Designing a minibinder against a ribosomal protein acetyltransferase

The target is [ribosomal protein bS18]-alanine N-acetyltransferase from Alphaproteobacteria: MPHNLNDPSPDWLARLHARAFRGQRPWSADEFRNLLDSPHVFLSAHPHGFALGRVIADEAELLTLAVDPELRRQGTGRACLTGFCDTARARAATTAFLEVAADNAAAIALYKTAGFALTAIRRAYYKRQNAPDVDALVMTLSLAQPAQTLRPR

The starting binder has 73 residues: DDRDRDRDRDRMYEFAERLASIVNDLFRELSEEERRSPSEEVQRALRAVKGVLRRLRAILSRIIRERFREPPP

Computed backbone of the complex, before any changes:
Amino acid sequence: MPHNLNDPSPDWLARLHARAFRGQRPWSADEFRNLLDSPHVFLSAHPHGFALGRVIADEAELLTLAVDPELRRQGTGRACLTGFCDTARARAATTAFLEVAADNAAAIALYKTAGFALTAIRRAYYKRQNAPDVDALVMTLSLAQPAQTLRPR
Amino acid sequence: DDRDRDRDRDRMYEFAERLASIVNDLFRELSEEERRSPSEEVQRALRAVKGVLRRLRAILSRIIRERFREPPP
Repeated sequence: MPHNLNDPSPDWLARLHARAFRGQRPWSADEFRNLLDSPHVFLSAHPHGFALGRVIADEAELLTLAVDPELRRQGTGRACLTGFCDTARARAATTAFLEVAADNAAAIALYKTAGFALTAIRRAYYKRQNAPDVDALVMTLSLAQPAQTLRPR
Repeated sequence: DDRDRDRDRDRMYEFAERLASIVNDLFRELSEEERRSPSEEVQRALRAVKGVLRRLRAILSRIIRERFREPPP
């Protein structure tokens, strides 16, 4: 298990989040600071990406996953997701889940490759300015087994 | 009033965080008791209580997540 002693600052998290989530309100450094103050929240950080998770009961929620858009397709998203799953298991979670916009094909593909499966749809969950609302897909993964990739490199 | 709404959201978030801590503590204790119990009937009852806690978790997650959503203009 890699352990990084240099925790990224809330400012760094907010800047990367803003770069990764064009077209949505980016979360602020204060919002990240508040989230990280929670004992239930954890961070899986990598040089050009991060995953933020939370375990309540035996379920881990992936709150956000941000990857530098210039470095997508280099495995950073998968590394962040693997770190999230590993930490969730260490915190006794048996299930991981997330919500993703139905029009985010790249994220959905990443999550499917990591073994997440669609389990529910929340209709018109994401509001868009000057565009139709977008469904949220709820995807889940059993953490009783190590995550597996379904796509060869 | 934006300041009143902000204070209400912060209070609700803090309350949900306290409830999440209680849920986590109780879930851990129920899981330990389930593991120790020799009775299948008791194990089923403990699993049923854990199921209620998972439903409460879903509500708490929504409350906490709403703190970070912004409505469209």

The site spans the target's helical residues D30 to L35, loops bearing R25, W27 and S38 to H40, a strand-and-turn stretch from R54 to L63, and R122. The binder presents two helices and a tail. All structures and binding outcomes here are computed predictions, with no measured affinity behind them. Each variant modifies the running best and is compared with it.

1. What does E17D + F27A + R69M do? Result: predicted affinity decreases sharply. No reliable pose emerges. Originally, E17 hydrogen-bonds to target S38, F27 rests on target A57 and D58, and R69 bonds to the backbone of target Y125. Losing the ring or the arginine could be costly, but the effects cannot be separated.

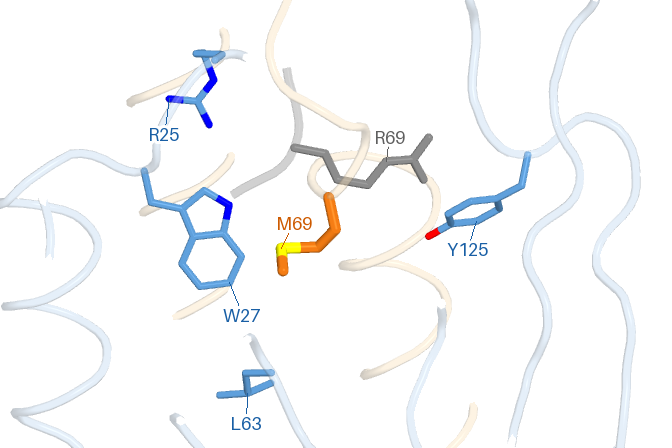
R69M beside target R25, W27, L63 and Y125, with the old side chain gray, the new one orange and the target's residues blue. Dashes in these pictures mark polar contacts in a single prediction; some don't hold up in repeat predictions, and the text doesn't count them.

2. How does A20G + N24I + R65Y fare? Result: computed binding goes far down. The model cannot place this variant with confidence. Glycine removes the methyl lying against target I56, and tyrosine gives up salt bridges to target E61 and E99. Isoleucine cannot reproduce the side-chain hydrogen bonds from N24 to target H40 and the backbone of target V55 and A57.

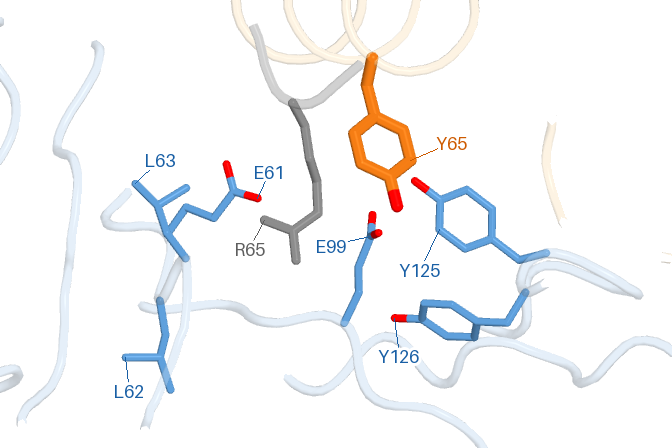
R65Y near target E61, L63 and E99.

3. What follows from S21L + F68W + E70A? Result: the variant is predicted to bind much worse. W68 keeps the packing against target W27, E31 and L35, while A70 lets go of target R25. L21 touches target P39 and H40 without serine's hydrogen bonding, and binder N24 also loses its bond to H40, so polar pairing there may matter.

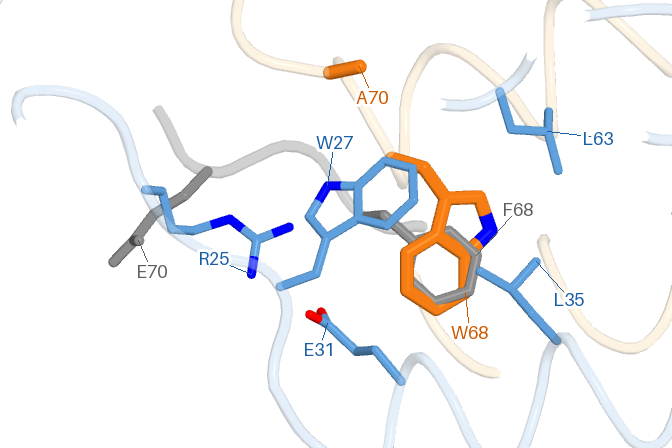
F68W and E70A with target R25, W27, E31 and L35.

4. What about R69P + P71H in the tail? Result: predicted affinity decreases steeply. Proline abandons arginine's hold on target Y125, and H71 finds no lasting partner. Backbone bonds from binder R65 to target L63 and binder F68 to target R25 vanish too, suggesting a loosened tail.

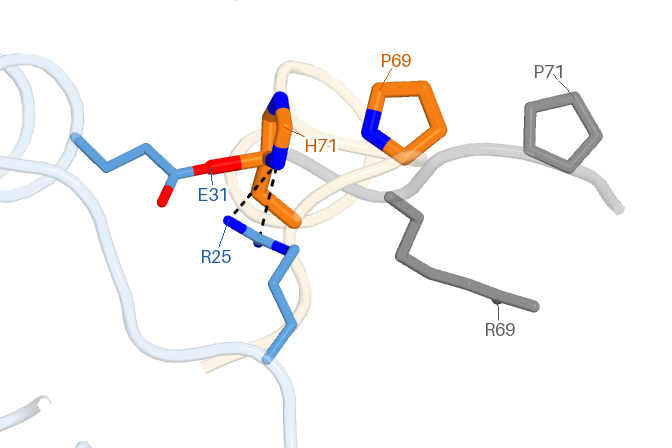
R69P and P71H near target R25 and E31.

5. And R57A + R69P + P71H? Result: computed binding goes up, and this becomes the running best. Only R57A separates it from variant 4, so that replacement makes the difference in this setting. Binder R57 lay against target I56, E59 and F97, forming a salt bridge with E59; alanine touches only I56. The pose shifts, giving backbone bonds between binder P69 and target W27, and between binder S61 and target R54. Removing a long side chain may let the binder settle in a way that outweighs the lost salt bridge.

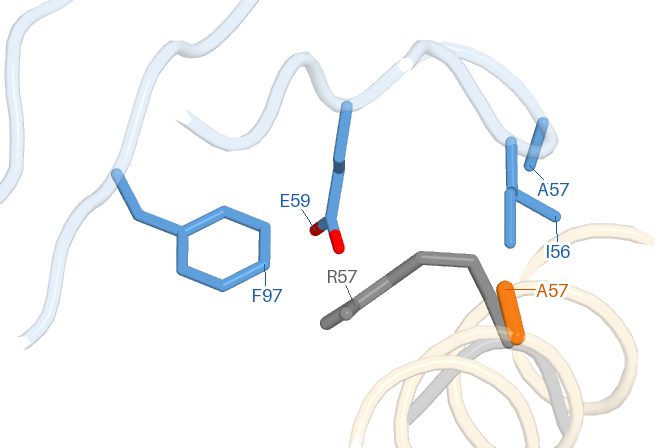
R57A facing target I56, E59 and F97.

6. Where does E17D + S21T + P73V lead? Result: predicted affinity increases, and all three replacements carry forward. D17 keeps the bond to target S38, so E17D is tolerable here despite variant 1. T21 retains a hydroxyl and its bonding to target H40, and adds packing. Unlike the proline before it, V73 engages target L62, T64, L65 and Y111. Either gain in packing could contribute.

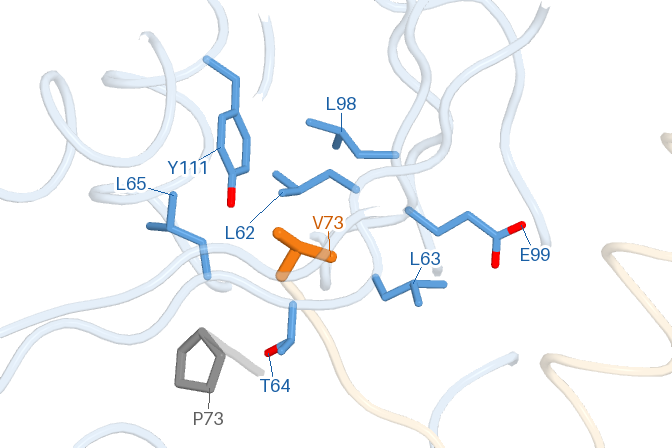
P73V among target L62, T64, L65 and Y111.

7. Does E70G + P72R change anything? Result: computed binding stays about level, and the running best stands. G70 loses the contacts with target Y126 and K127. R72 keeps only target F21 among proline's partners but makes a backbone bond to target T64, while binder R65 gains a salt bridge to target E99. Gains and losses may cancel.

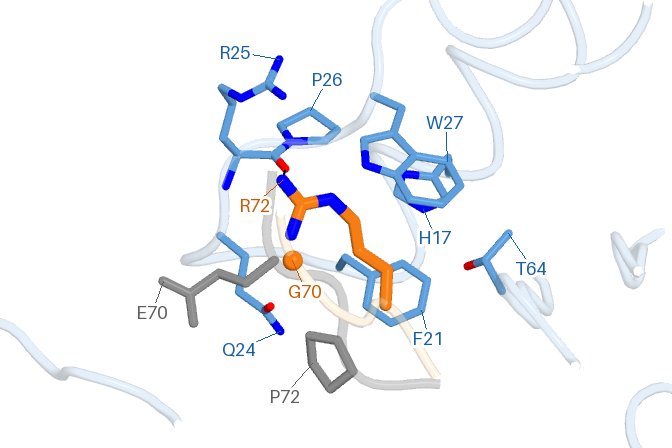
E70G and P72R near target F21, W27 and T64.

8. What happens with N24S + F68L + H71P? Result: it is predicted to bind worse. L68 retains the ring's partners, and P71 exchanges target H17 and W27 for Y126. The shorter S24 still bonds to the backbone of target A57 but misses target H40, V55 and I56, a plausible source of the decline.

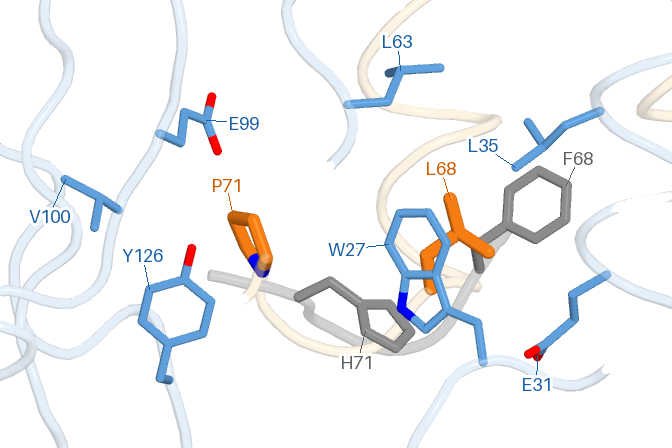
F68L and H71P with target W27, E31, L35 and Y126.

9. How about E66L + E70F? Result: predicted affinity is essentially unchanged, and neither replacement is kept. E66 only grazed target Y125, and leucine makes no lasting contact. F70 trades target Y126 and K127 for F21. As in variant 7, glutamate 70 seems dispensable in this pose.

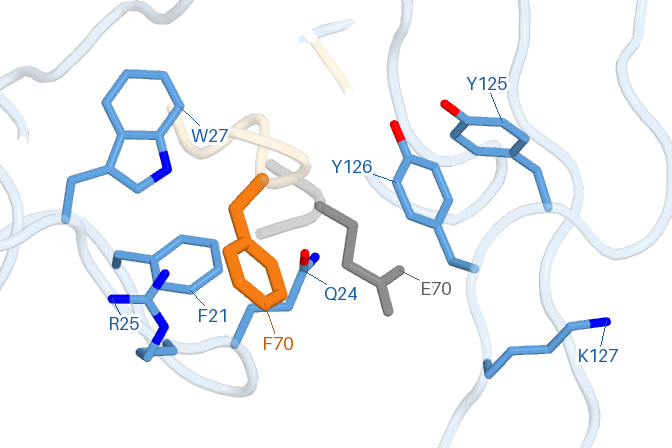
E70F near target F21, Y126 and K127.

10. What comes of N24F + F27N, which swaps two residues in the first helix? Result: computed binding goes down sharply. No dependable pose is found. A phenyl ring cannot supply the amide's hydrogen bonds at 24, and asparagine offers less surface to target A57 and D58. Their order evidently matters.

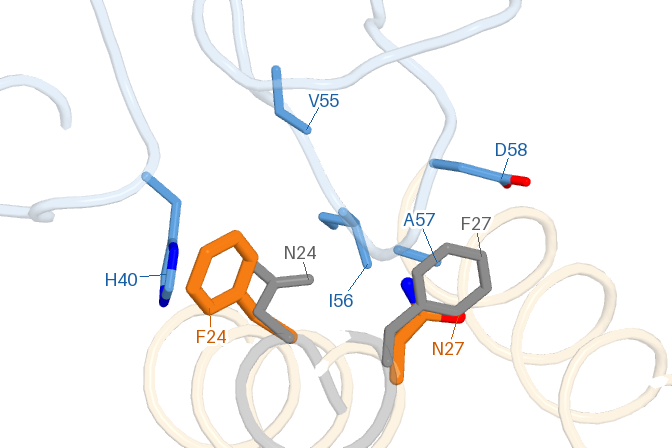
N24F and F27N beside target H40 and V55 to D58.

11. What is the effect of R62F + F68I? Result: the variant is predicted to bind far worse. F62 removes a positive charge near target R122 but also the packing there. I68 keeps target W27 and L35 while losing E31. Binder S61 and R65 lose bonds to target E61 and L63, respectively. Any relief of repulsion apparently fails to cover these losses.

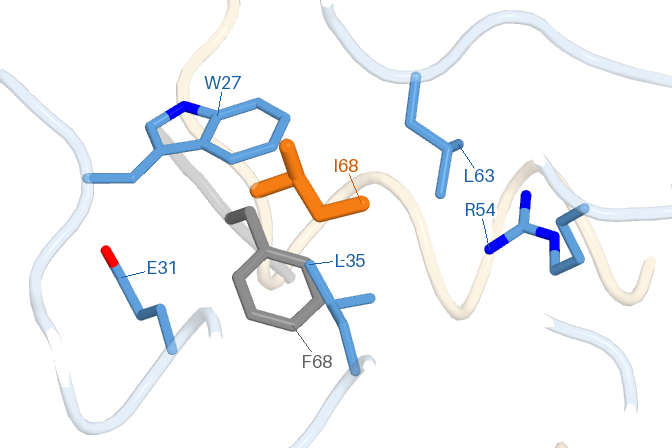
F68I against target W27, E31 and L35.

12. How does N24Y + R62K + E70A compare? Result: predicted affinity decreases. Y24 lies against target H40, V55 and R91 without asparagine's hydrogen bonds, and binder T21 loses its backbone bond to H40. K62 leaves target R122, and A70 makes only glancing contacts. Bulk at 24 seems a poor substitute for polar fit.

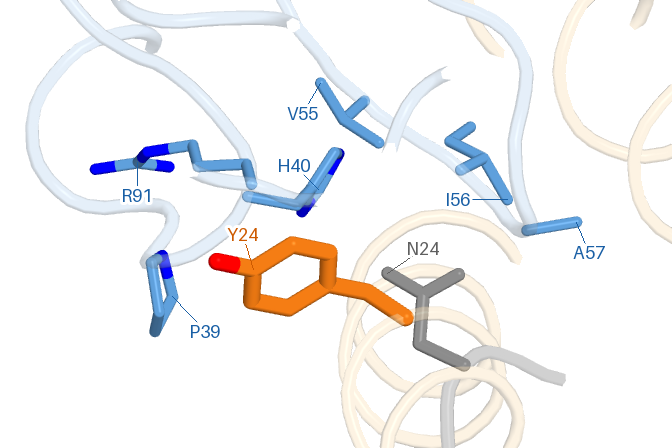
N24Y among target H40, V55, A57 and R91.

13. What does S61L + R67W bring? Result: it is predicted to bind better and becomes the running best. L61 gives up serine's hydrogen bonds and only brushes target R54, I56 and E61. W67 has no lasting contact, where arginine grazed target E31 and N34. The new side chains' contacts do not explain the gain. The pose shifts, however, and binder D17 now presses on target S38, and binder A20 and N24 on target H40, which may help.

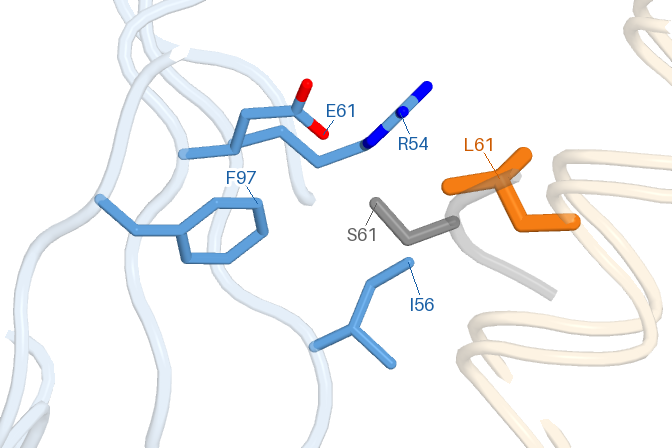
S61L near target R54, I56 and E61.

14. What about Y13F + R62E + P72R? Result: computed binding goes down a long way. E62 and R72 form salt bridges with target R122 and E61, respectively. Yet the pose moves, F13 loses target L35, and proline's packing on target W27 and E31 disappears. Binder E70, H71 and V73 also lose hydrogen bonds to target R25, E31 and R54, in that order. Charge pairing apparently cannot make up for the displaced tail.

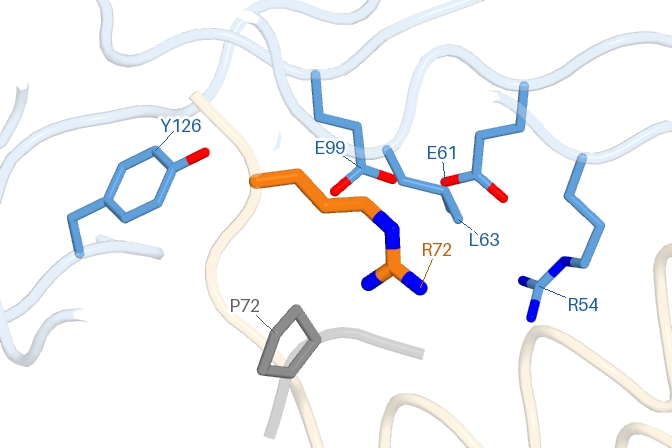
P72R near target R54, E61 and L63.

15. Where does F68P + E70G + P72R land? Result: predicted affinity decreases greatly. In a shifted pose, P68 occupies target W27, E31 and L35, which F68 no longer touched. G70 loses the backbone bond to target R25, and R72 pairs with target E61 but approaches the positive target R54. Binder D10 and Y13 lose target N34. E70G + P72R was neutral in variant 7, so either F68P or the intervening change of pose may explain the difference.

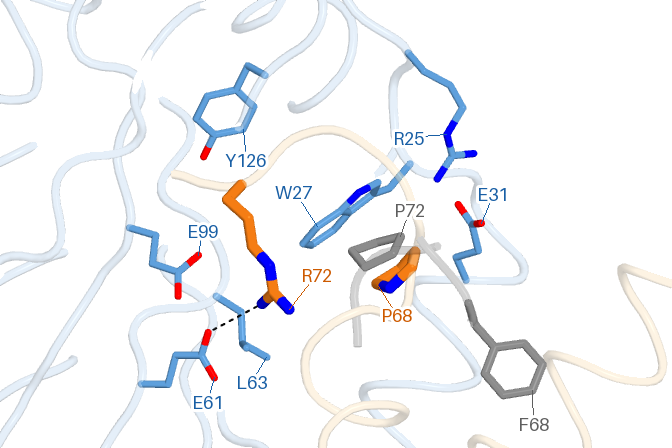
F68P and P72R with target W27, E31 and E61.

16. What does D17W + A20T + T21H do? Result: this variant is predicted to bind worse. W17 leaves target S38 for R54, and T20 keeps target I56 but loses H40. H21 still bonds to target H40, though the backbone bond is gone. Binder D10 and Y13 release the target's helix, suggesting that larger side chains unseat the first helix.

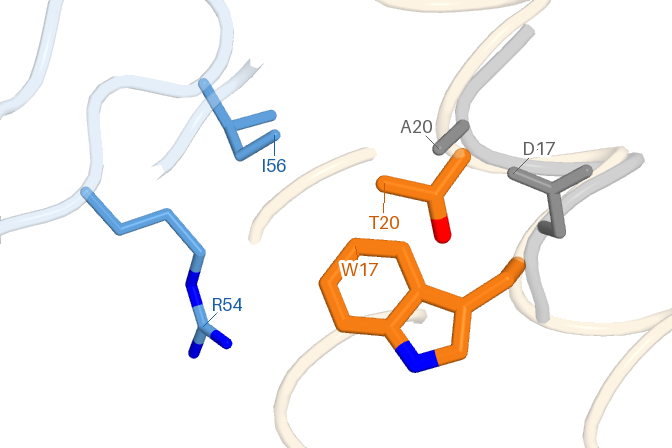
D17W and A20T near target R54 and I56.

17. How does D10S + V23W + N24F turn out? Result: computed binding goes down heavily. The placement is unreliable. Serine cannot keep D10's salt bridge to target R33, tryptophan may crowd target I56 where valine fitted, and phenylalanine again removes the amide at 24.

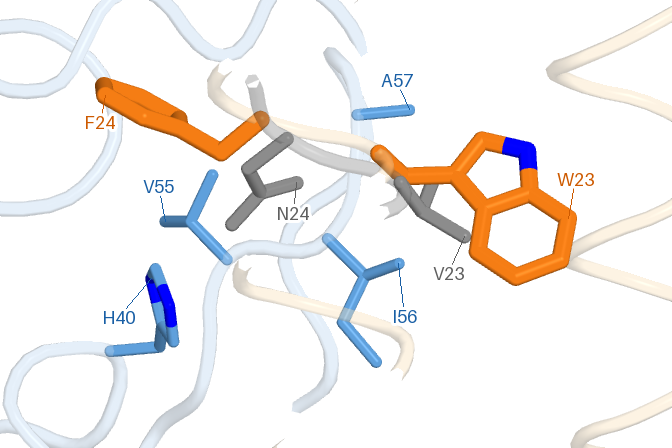
V23W and N24F beside target H40, V55, I56 and A57.

18. What follows from D17E + T21Y + E70S? Result: it is predicted to bind much worse. E17 still bonds to target S38, but Y21 merely leans on target H40, and S70 releases target R25. As the pose shifts, binder A20 loses target H40 and I56. The large ring may be prying the helix away.

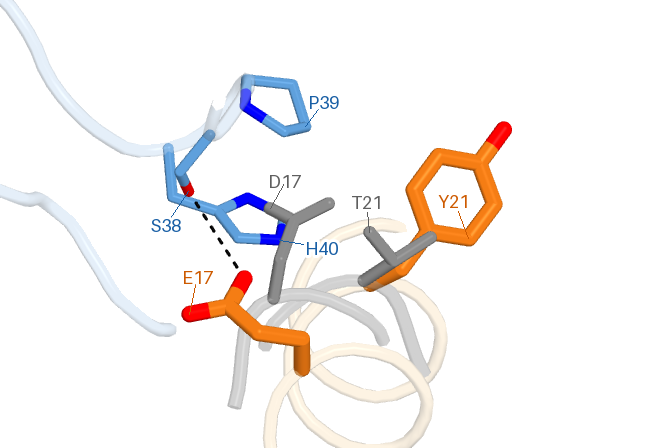
D17E and T21Y facing target S38, P39 and H40.

19. What is the effect of R9L + Y13F + R65K? Result: predicted affinity decreases sharply. No trustworthy pose remains. Leucine forfeits R9's salt bridge to target D30, and phenylalanine removes the hydroxyl of Y13, which packed on target N34 and L35. Lysine keeps the charge that paired with target E61 but changes its geometry. No single cause is isolated.

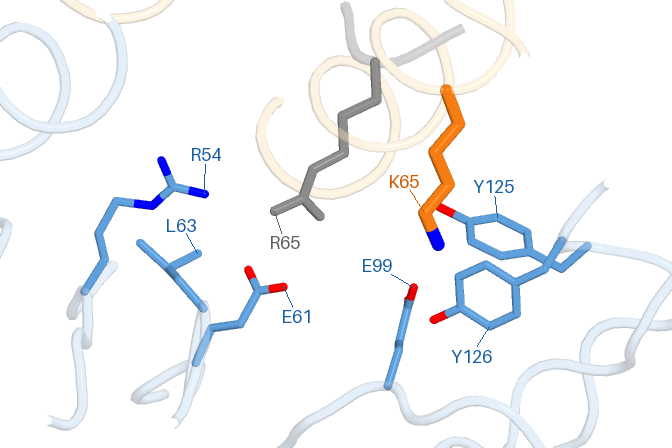
R65K near target R54, E61 and E99.

The overall best is variant 13, carrying E17D + S21T + R57A + S61L + R67W + R69P + P71H + P73V. It is predicted to bind far better than the start, with a confidently modelled interface.

Its sequence is: DDRDRDRDRDRMYEFADRLATIVNDLFRELSEEERRSPSEEVQRALRAVKGVLRRLAAILLRIIREWFPEHPV

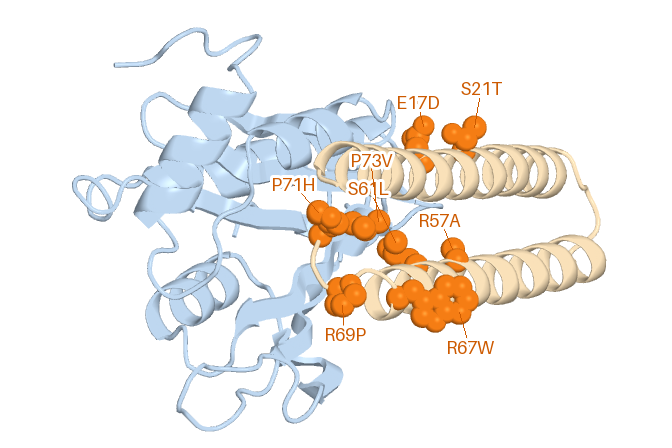
The final complex, with the target pale blue, the binder pale orange and side chains that differ from the start as orange spheres.

The predictions favor a first helix with compact side chains around target H40 and I56: alanine at 20, a small hydroxyl-bearing residue at 21, valine at 23 and asparagine at 24. Asparagine suits this spot because its amide reaches both the histidine and exposed target backbone. Every variant replacing it loses predicted affinity, though always alongside other replacements. On either side, an acid at binder 17 bonds to target S38, and binder F27 covers target A57 and D58. Binder R9, D10 and Y13 meet the target's D30 to L35 helix with complementary charges and an aromatic ring.

In the second helix, the predictions favor alanine over arginine at 57, at least with P69 and H71 present, and retain binder R54 and R65 opposite target D58 and E61. The L61 and W67 pair helps for reasons that remain uncertain. In the tail, binder P72 packs on target W27 and E31, H71 bonds to target E31, and the backbone at 70 and 73 holds target R25 and R54. The modelled results argue against bulky residues at 17 and 21 to 24, losing the amide at 24, and adding salt bridges at the expense of the tail's seating.